# Nanobody variants against an acylphosphatase from Nitriliruptoria

Two adjacent arginines on a helix dominated this site, presenting a strongly positive patch beside the edge of a neighbouring strand. They belong to the target, an acylphosphatase from Nitriliruptoria, one of a family of small enzymes that hydrolyse acyl phosphates. The binder was a nanobody that met the helix with its first two binding loops, CDR1 and CDR2, and the strand mainly with its third, CDR3. The structures and binding outcomes below were all computed; none was measured.

Target sequence: MKRIRLTATGRVQGVFFRQSTEQEARRLGVTGWIRNTGEDQVEAELQGDEEAVERLVAFCRRDPGSSSVESLDVQDIDPASGDSGFQVR

Starting design: EVQLVESGGGLVQAGGSLRLSCAASGFFLSIAQTTWYRQAPGKEREWVAAILGSGLTDYADSVKGRFTISRDNSKNTVYLQMNSLKPEDTAVYYCNVHAAVGPNYYKAYWGQGTQVTVSS

Computed backbone of the complex, before any changes:
Amino acid sequence: MKRIRLTATGRVQGVFFRQSTEQEARRLGVTGWIRNTGEDQVEAELQGDEEAVERLVAFCRRDPGSSSVESLDVQDIDPASGDSGFQVR
Amino acid sequence: EVQLVESGGGLVQAGGSLRLSCAASGFFLSIAQTTWYRQAPGKEREWVAAILGSGLTDYADSVKGRFTISRDNSKNTVYLQMNSLKPEDTAVYYCNVHAAVGPNYYKAYWGQGTQVTVSS
Repeated sequence: MKRIRLTATGRVQGVFFRQSTEQEARRLGVTGWIRNTGEDQVEAELQGDEEAVERLVAFCRRDPGSSSVESLDVQDIDPASGDSGFQVR
Repeated sequence: EVQLVESGGGLVQAGGSLRLSCAASGFFLSIAQTTWYRQAPGKEREWVAAILGSGLTDYADSVKGRFTISRDNSKNTVYLQMNSLKPEDTAVYYCNVHAAVGPNYYKAYWGQGTQVTVSS
């Protein structure tokens, strides 16, 4: 069980980034949440099997939706209990 | 200085094969995510195949079973083997790399593209 905190920077708001990531998270069995922050960032916490989390992070680097991701910050964090699926906030 | 150079494009008849190369300098592809994208005239750019630093691979549904992504670390090069090519594969193919520039921080780099044309 792996949990990460992710911050994507670029043209990532208003381009279906969060929605595309939610769809892929559900396909991979990853729980957590995703939200816009600031004017040019999306942040998320992703939890699941190590390979599933790795594949979802790779998906986020592939410009979900119509996005253009310039950079990604990815940090391991302690797993949490109480996730309710994957939520767009 | 990070540079990516795509090569191997060209004109091929439907059913044929091509092998694209993405050669990197200024960083190691063995610790980066490399993704091939393509963009046909008048269409949005779409991802095709990816290879992670771990060696895990993934493919778009439209190319599964026909395309194979691989990496040769000794040449710092990623390849896209394209078999059973169709006219709808016609596009400019781009190499994209997310490379670590800090312990938890990755930046995106793009090549200039190589043209693939598949005639019927």

Residues are numbered sequentially along each chain, not by an antibody scheme. The paired arginines are R61 and R62 of the target. R55 lies on the helical side with them, as do the acidic residues E51 and E54, while the strand side runs from V69 to Q75. In the starting design, binder residue D58 formed a salt bridge with R62, and several CDR3 residues made backbone hydrogen bonds along the strand.

Each variant was compared with the baseline, the best design so far, which was replaced only when a variant was predicted to bind better.

## 1. Y105->F

For binding to the target, Y105->F was predicted to be neutral, and the baseline stayed as it was. Y105 sits in CDR3, where its side chain hydrogen-bonded to the target's S71 and packed against it. Phenylalanine gave up the hydrogen bond, kept the packing and added contact with D73. Nearby, binder residue Y106 also gained packing on V74. The hydroxyl of Y105 probably contributed little, since losing it cost nothing visible.

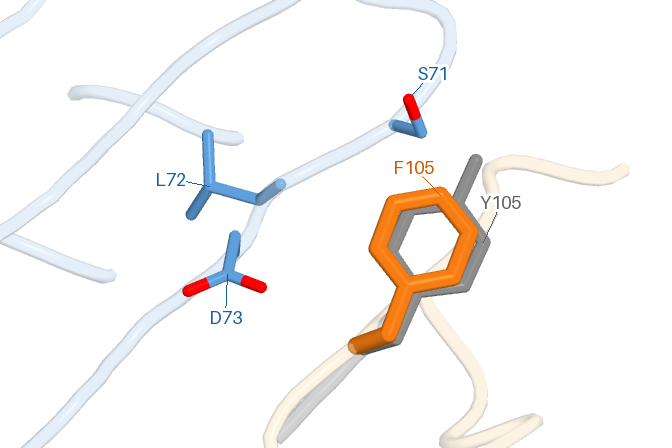
Close-up of Y105->F, with the old side chain in gray, the new one in orange and target residues S71, L72 and D73 in blue. Throughout, dashed lines are the polar contacts of just the one model drawn; the discussion ignores those that don't recur across predictions.

## 2. N104->K

Against the target, N104->K was predicted to make for a worse binder, so the change was not kept. N104 is a CDR3 residue that exchanged a backbone-to-backbone hydrogen bond with the target's V74 and packed on V74 and Q75. With lysine, the model could not place the residue reliably, leaving no trustworthy set of new contacts. The contacts therefore do not explain the loss beyond suggesting that this strand pairing was disturbed.

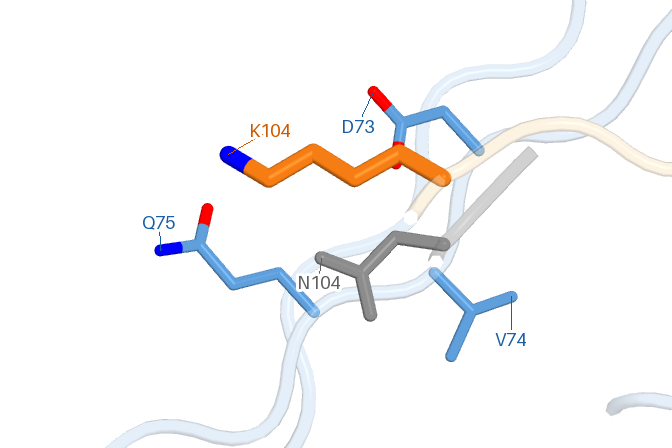
Close-up of N104->K beside target residues D73, V74 and Q75.

## 3. H98->D

The grip of the H98->D variant on the target was predicted to loosen, and the baseline was retained. H98, in CDR3, hydrogen-bonded through its side chain to the backbone of the target's R61 and packed on R61 and V69. The position of aspartate was not predicted with confidence. Its negative charge might have been expected to suit R61, but aspartate is smaller and has no aromatic ring, which probably left the packing surface poorly filled.

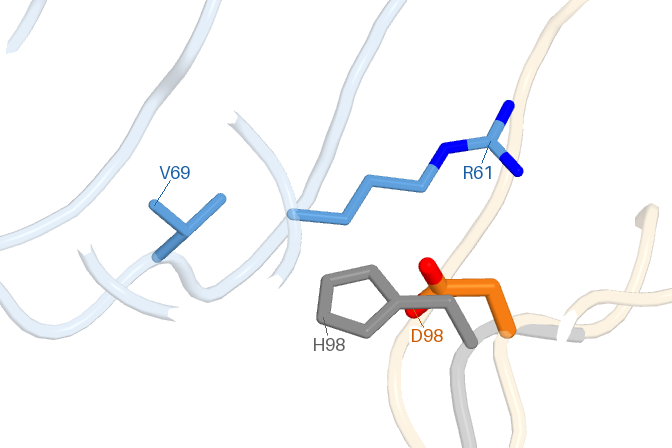
Close-up of H98->D beside target residues R61 and V69.

## 4. H98->V

Variant H98->V behaved as a compromised binder in the predictions, and it was set aside. The baseline still had H98 bonded to the backbone of R61 and packed on R61 and V69. Valine could not be positioned dependably. It is hydrophobic, which could suit V69, but its side chain cannot hydrogen-bond and is smaller than histidine. Those two deficits probably outweighed any benefit from the added greasiness.

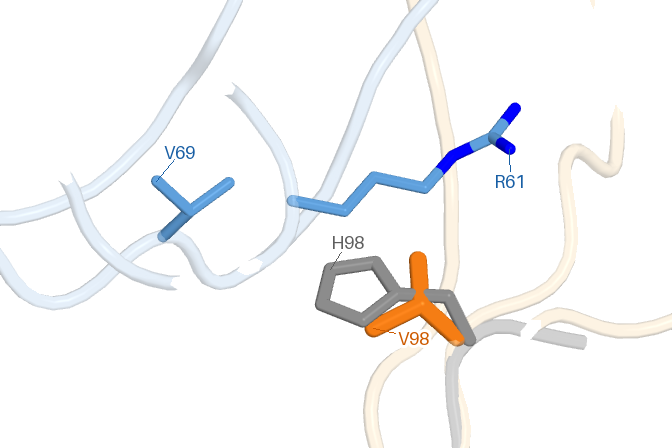
Close-up of H98->V, laid onto the pose of the earlier design, beside target residues R61 and V69.

## 5. N104->R

N104->R probably made no real difference to predicted affinity, and the baseline was unchanged. The backbone hydrogen bond between position 104 and the target's V74 survived. Arginine's side chain also formed a salt bridge with D73 and a hydrogen bond with Q75, while packing on both; the packing on V74 was lost. These additions brought no predicted gain, perhaps because holding a long, flexible side chain in place has its own cost. Arginine was nonetheless tolerated where lysine was not, so positive charge alone cannot account for the lysine result.

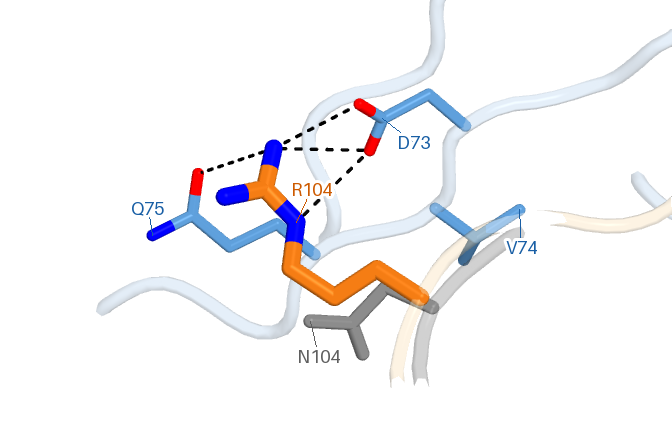
Close-up of N104->R beside target residues D73, V74 and Q75.

## 6. Y105->S

The interaction between the target and the Y105->S variant was predicted to be unaffected, so the baseline stood. Serine replaced a large aromatic side chain with a very small polar one. The hydrogen bond and packing on the target's S71 disappeared, leaving only slight contact with L72 and D73. Binder residue A108 also lost its packing on E70. That so much contact could go without a predicted penalty suggests that Y105 contributed little to binding.

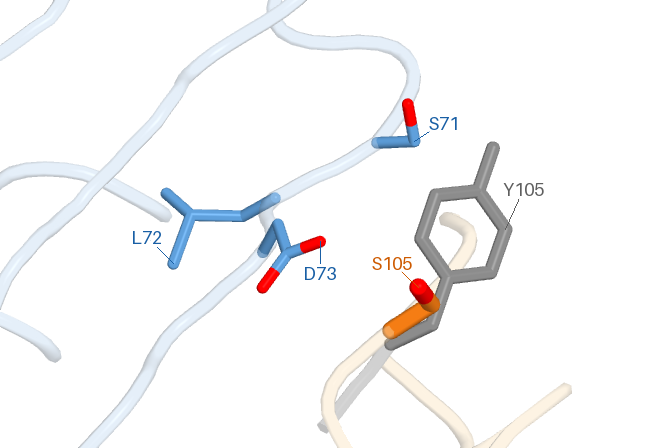
Close-up of Y105->S beside target residues S71, L72 and D73.

## 7. T35->I

For binding to the target, T35->I was predicted to be detrimental, and the change was not carried forward. T35 sits in CDR1 and packed on the target's R62. Isoleucine is larger and entirely hydrophobic, and the prediction did not settle on a clear placement for it. A greasy side chain is probably a poor neighbour for a charged arginine, which favours polar or oppositely charged company.

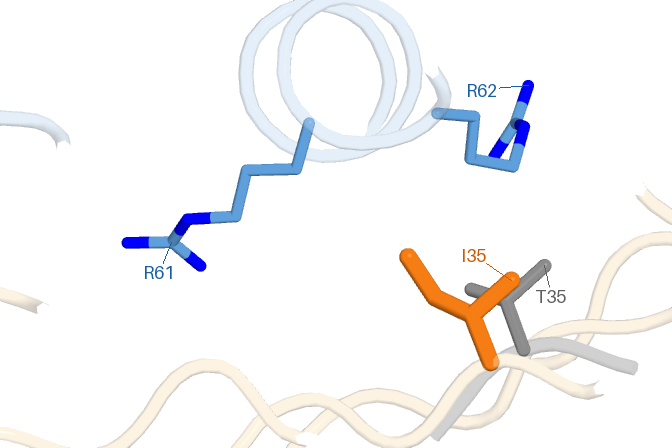
Close-up of T35->I beside target residues R61 and R62.

## 8. Q33->E

Against the target, Q33->E was predicted to make for a worse binder, and the baseline was kept. Q33, also in CDR1, used its side chain to hydrogen-bond to the backbone of the target's A58, and it packed on A58 and R61. Glutamate is nearly the same size but negatively charged, and its placement was uncertain. Despite the arginines close by, replacing the neutral amide probably cost the hydrogen bond to A58.

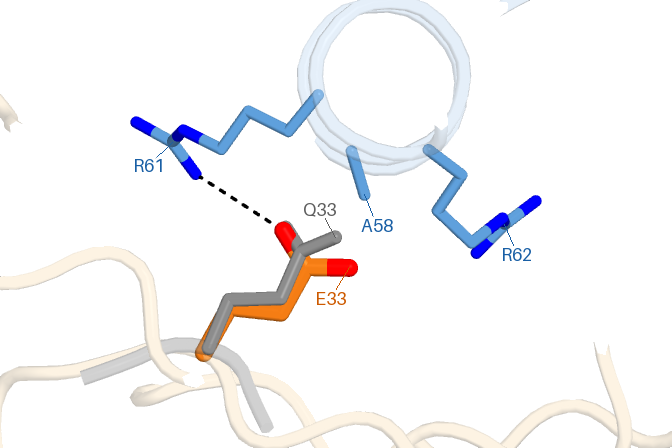
Close-up of Q33->E beside target residues A58, R61 and R62.

## 9. Y105->K

The predicted grip of the Y105->K variant on the target neither tightened nor loosened, and the baseline remained in place. Lysine lost the tyrosine's hydrogen bond to S71 and most of its packing there, making only light contact with S71, L72 and D73. Although D73 is acidic, no salt bridge appeared. The lysine probably stayed largely in solvent, where a positive charge is comfortable.

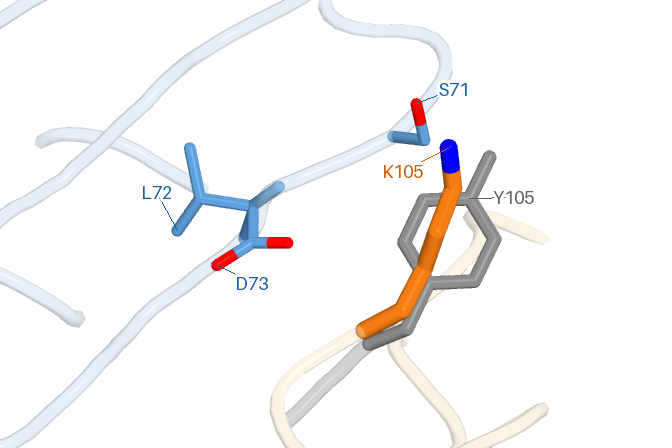
Close-up of Y105->K beside target residues S71, L72 and D73.

## 10. Y105->D

Variant Y105->D was predicted to behave as a compromised binder, and it was not adopted. The baseline tyrosine bonded to and packed on S71; aspartate had no dependable modelled position. Phenylalanine, serine and lysine had all been tolerated here, so lost contact is an unlikely cause. The more probable one is negative charge, which would be repelled by the target's nearby D73.

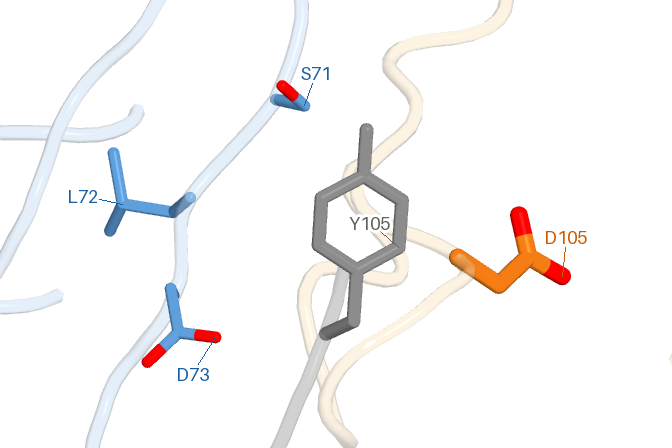
Close-up of Y105->D, laid onto the pose of the earlier design, beside target residues S71, L72 and D73.

## 11. Y106->L

Y106->L was probably a loss in affinity, according to the predictions, and the baseline was left alone. Y106, in CDR3, packed on the target's R61 and shared a backbone-to-backbone hydrogen bond with L72. Leucine could not be modelled there with confidence. It has neither an aromatic ring nor any polar group to offer the arginine, which probably made it a weaker partner for R61.

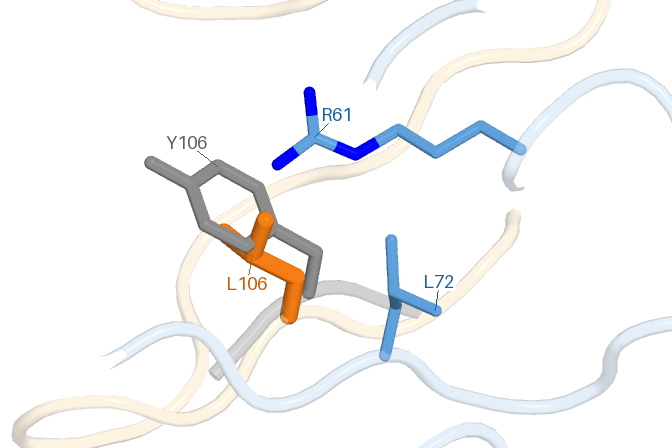
Close-up of Y106->L beside target residues R61 and L72.

## 12. H98->W

The interaction between the target and the H98->W variant was predicted to benefit greatly, and this variant became the baseline. Tryptophan kept histidine's side-chain hydrogen bond to the backbone of R61 and its packing on R61 and V69, then extended that packing across E70, S71 and L72. Elsewhere in the binder, L52 gained packing on R55, S54 a backbone hydrogen bond to E54, and Y106 packing on V74. A108 lost its backbone hydrogen bond to E70 and its packing there. The broad aromatic surface, combined with the retained hydrogen bond, probably accounts for the gain.

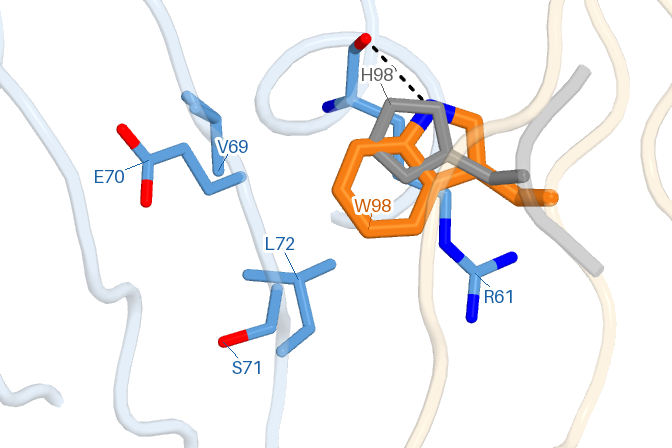
Close-up of H98->W beside target residues R61, V69, E70, S71 and L72.

## 13. T35->I

For binding to the target, T35->I was predicted to be detrimental in the W98 background too, and the baseline did not change. Here T35 only grazed the target's R62. Isoleucine was placed clearly this time and packed more fully on R62, but binder residue Y106 lost its packing on R61. More contact did not mean better predicted binding, which again fits a poor match between a hydrophobic side chain and a charged one.

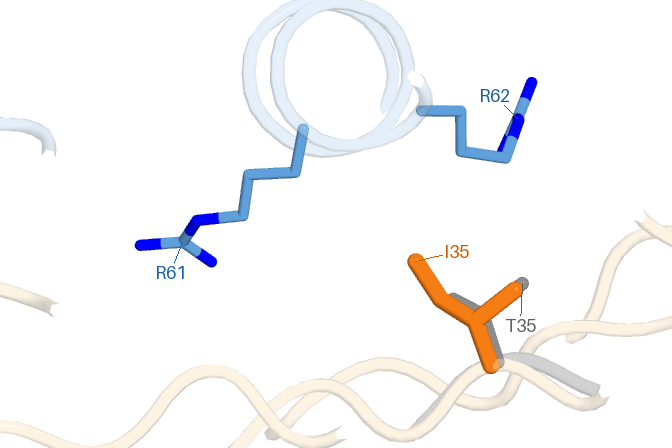
Close-up of T35->I in the W98 background, beside target residues R61 and R62.

## 14. D58->E

Against the target, D58->E was predicted to make for a better binder, and it was carried forward alongside W98. D58 lies in CDR2, where it formed a salt bridge with R62. Glutamate has the same charge on a side chain one carbon longer. It kept the bridge to R62, added another to R55 and packed on R55. The extra length probably let one acid serve two arginines.

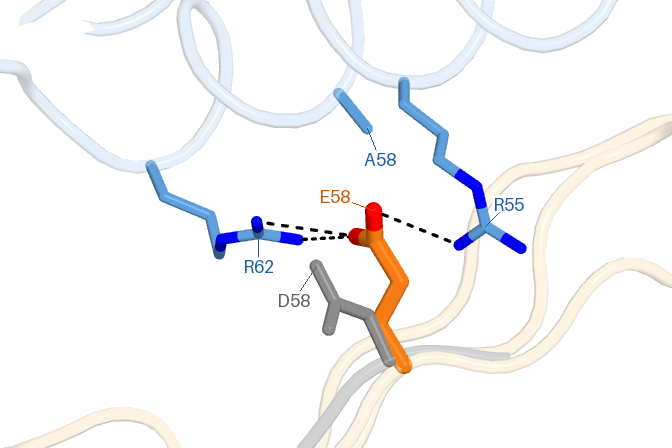
Close-up of D58->E beside target residues R55, A58 and R62.

## 15. L56->N

The predicted grip of the L56->N variant on the target neither tightened nor loosened, so the baseline kept its leucine. L56, in CDR2, packed on E51 and R55. Asparagine lost that packing but formed a hydrogen bond with E54. A polar contact seems to have replaced a hydrophobic one at roughly equal value, as is plausible beside charged target residues.

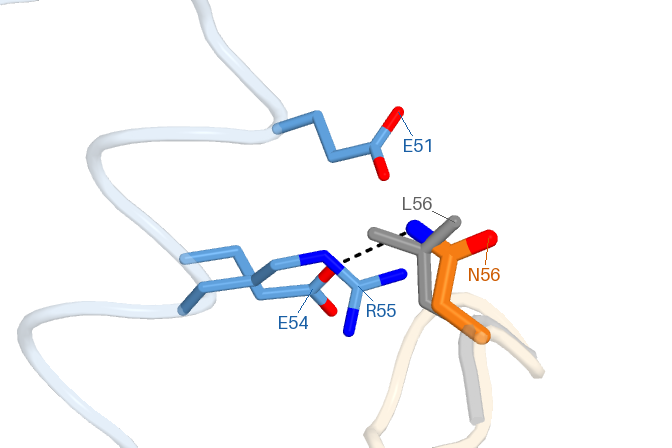
Close-up of L56->N beside target residues E51, E54 and R55.

## 16. E58->V

Variant E58->V was predicted to behave as a compromised binder, and E58 was retained. Valine removed both salt bridges, to R55 and R62, and left only faint contact with either arginine. The disturbance spread: Q33 lost a hydrogen bond to R61, L52 its packing on R55, and T57 its backbone hydrogen bond to R55. Removing the negative charge between two arginines is the likely main cause.

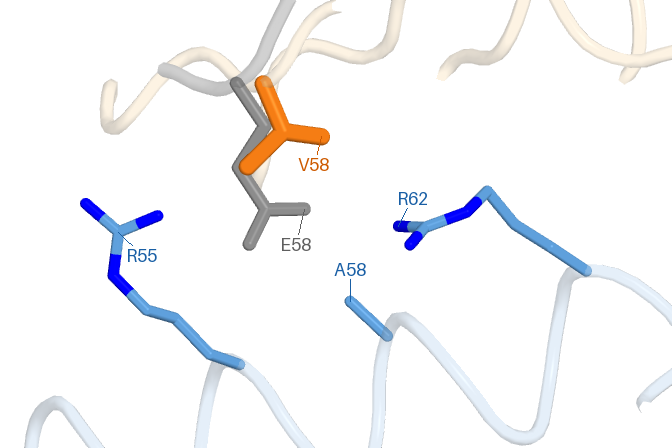
Close-up of E58->V beside target residues R55, A58 and R62.

## 17. Y106->E

Y106->E was probably a gain in affinity, according to the predictions, and the variant became the baseline. Tyrosine had packed on R61 and V74 while sharing a backbone hydrogen bond with L72. Glutamate kept that backbone bond, packed on L72 and replaced the contact with R61 by a salt bridge. Opposite charge probably suited this arginine better than the aromatic ring did, outweighing the lost packing on V74.

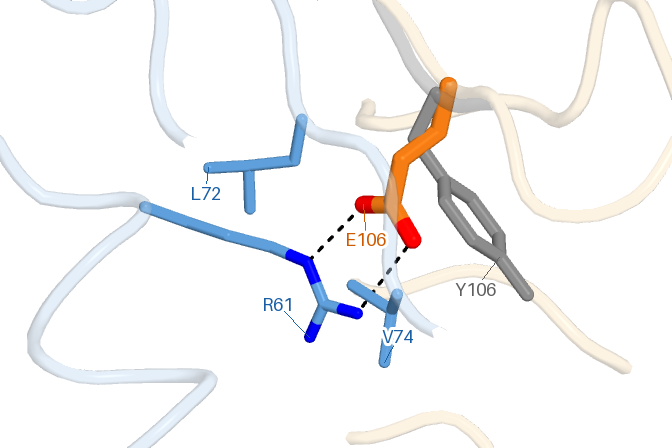
Close-up of Y106->E beside target residues R61, L72 and V74.

## 18. Y105->F

The interaction between the target and the Y105->F variant was predicted to be unaffected, this time in the background of W98, E58 and E106, and the baseline was kept. Phenylalanine again lost the hydrogen bond to S71 and preserved the packing on it. The result matched the earlier one, supporting the inference that the tyrosine hydroxyl matters little here.

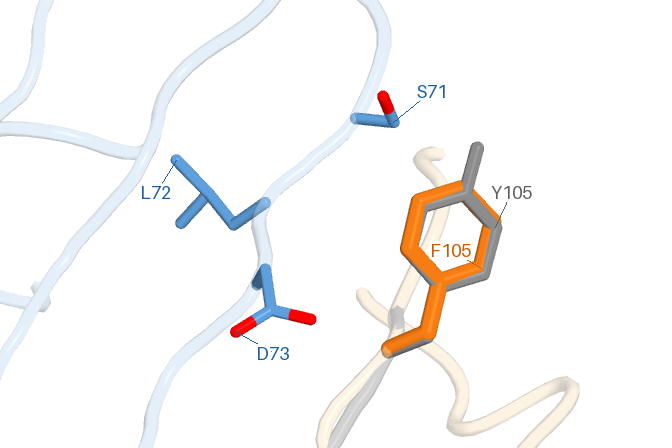
Close-up of Y105->F in the later background, beside target residues S71, L72 and D73.

## The best design

The best design overall was the baseline reached with Y106->E. It combined H98->W + D58->E + Y106->E and was predicted to bind far better than the starting design.

Final design: EVQLVESGGGLVQAGGSLRLSCAASGFFLSIAQTTWYRQAPGKEREWVAAILGSGLTEYADSVKGRFTISRDNSKNTVYLQMNSLKPEDTAVYYCNVWAAVGPNYEKAYWGQGTQVTVSS

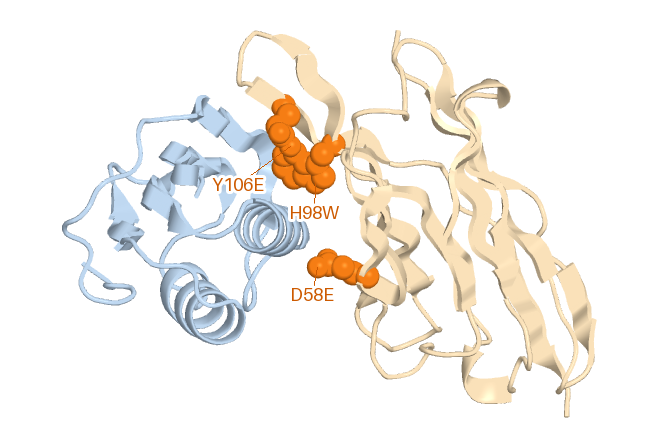
The whole final complex, with the target in pale blue, the binder in pale orange and the side chains that differ from the start shown as orange spheres.

## What this target wants from a binder

The predictions favor a binder that answers the target's arginines with well-placed acids and covers the adjoining strand with a broad aromatic side chain. Position 98 carried the largest gain. It favored tryptophan, which combined a hydrogen bond to the backbone of R61 with wide packing over V69 to L72; aspartate and valine were both predicted to be worse than histidine.

Position 58 favored a long acid. Glutamate reached R55 and R62, aspartate bridged only R62, and valine lost both bridges. Position 106 favored glutamate, which paired with R61. Tyrosine was serviceable there and leucine was worse, although leucine was tried only before W98 and E58 were in place.

Acids were not welcome everywhere near the arginines. Position 33 favored a neutral glutamine over glutamate, and aspartate failed at 98. At 105, phenylalanine, serine and lysine all matched tyrosine, but aspartate did not, so negative charge is best avoided close to D73.

Position 35 favored threonine over isoleucine in both backgrounds tested, even when isoleucine made more contact. Position 104 accepted asparagine or arginine but not lysine, for reasons the contacts leave open. Position 56 accepted leucine or asparagine. These tolerant positions offer room to adjust other properties of the binder, while 58, 98 and 106 are where the predictions place most of the improvement.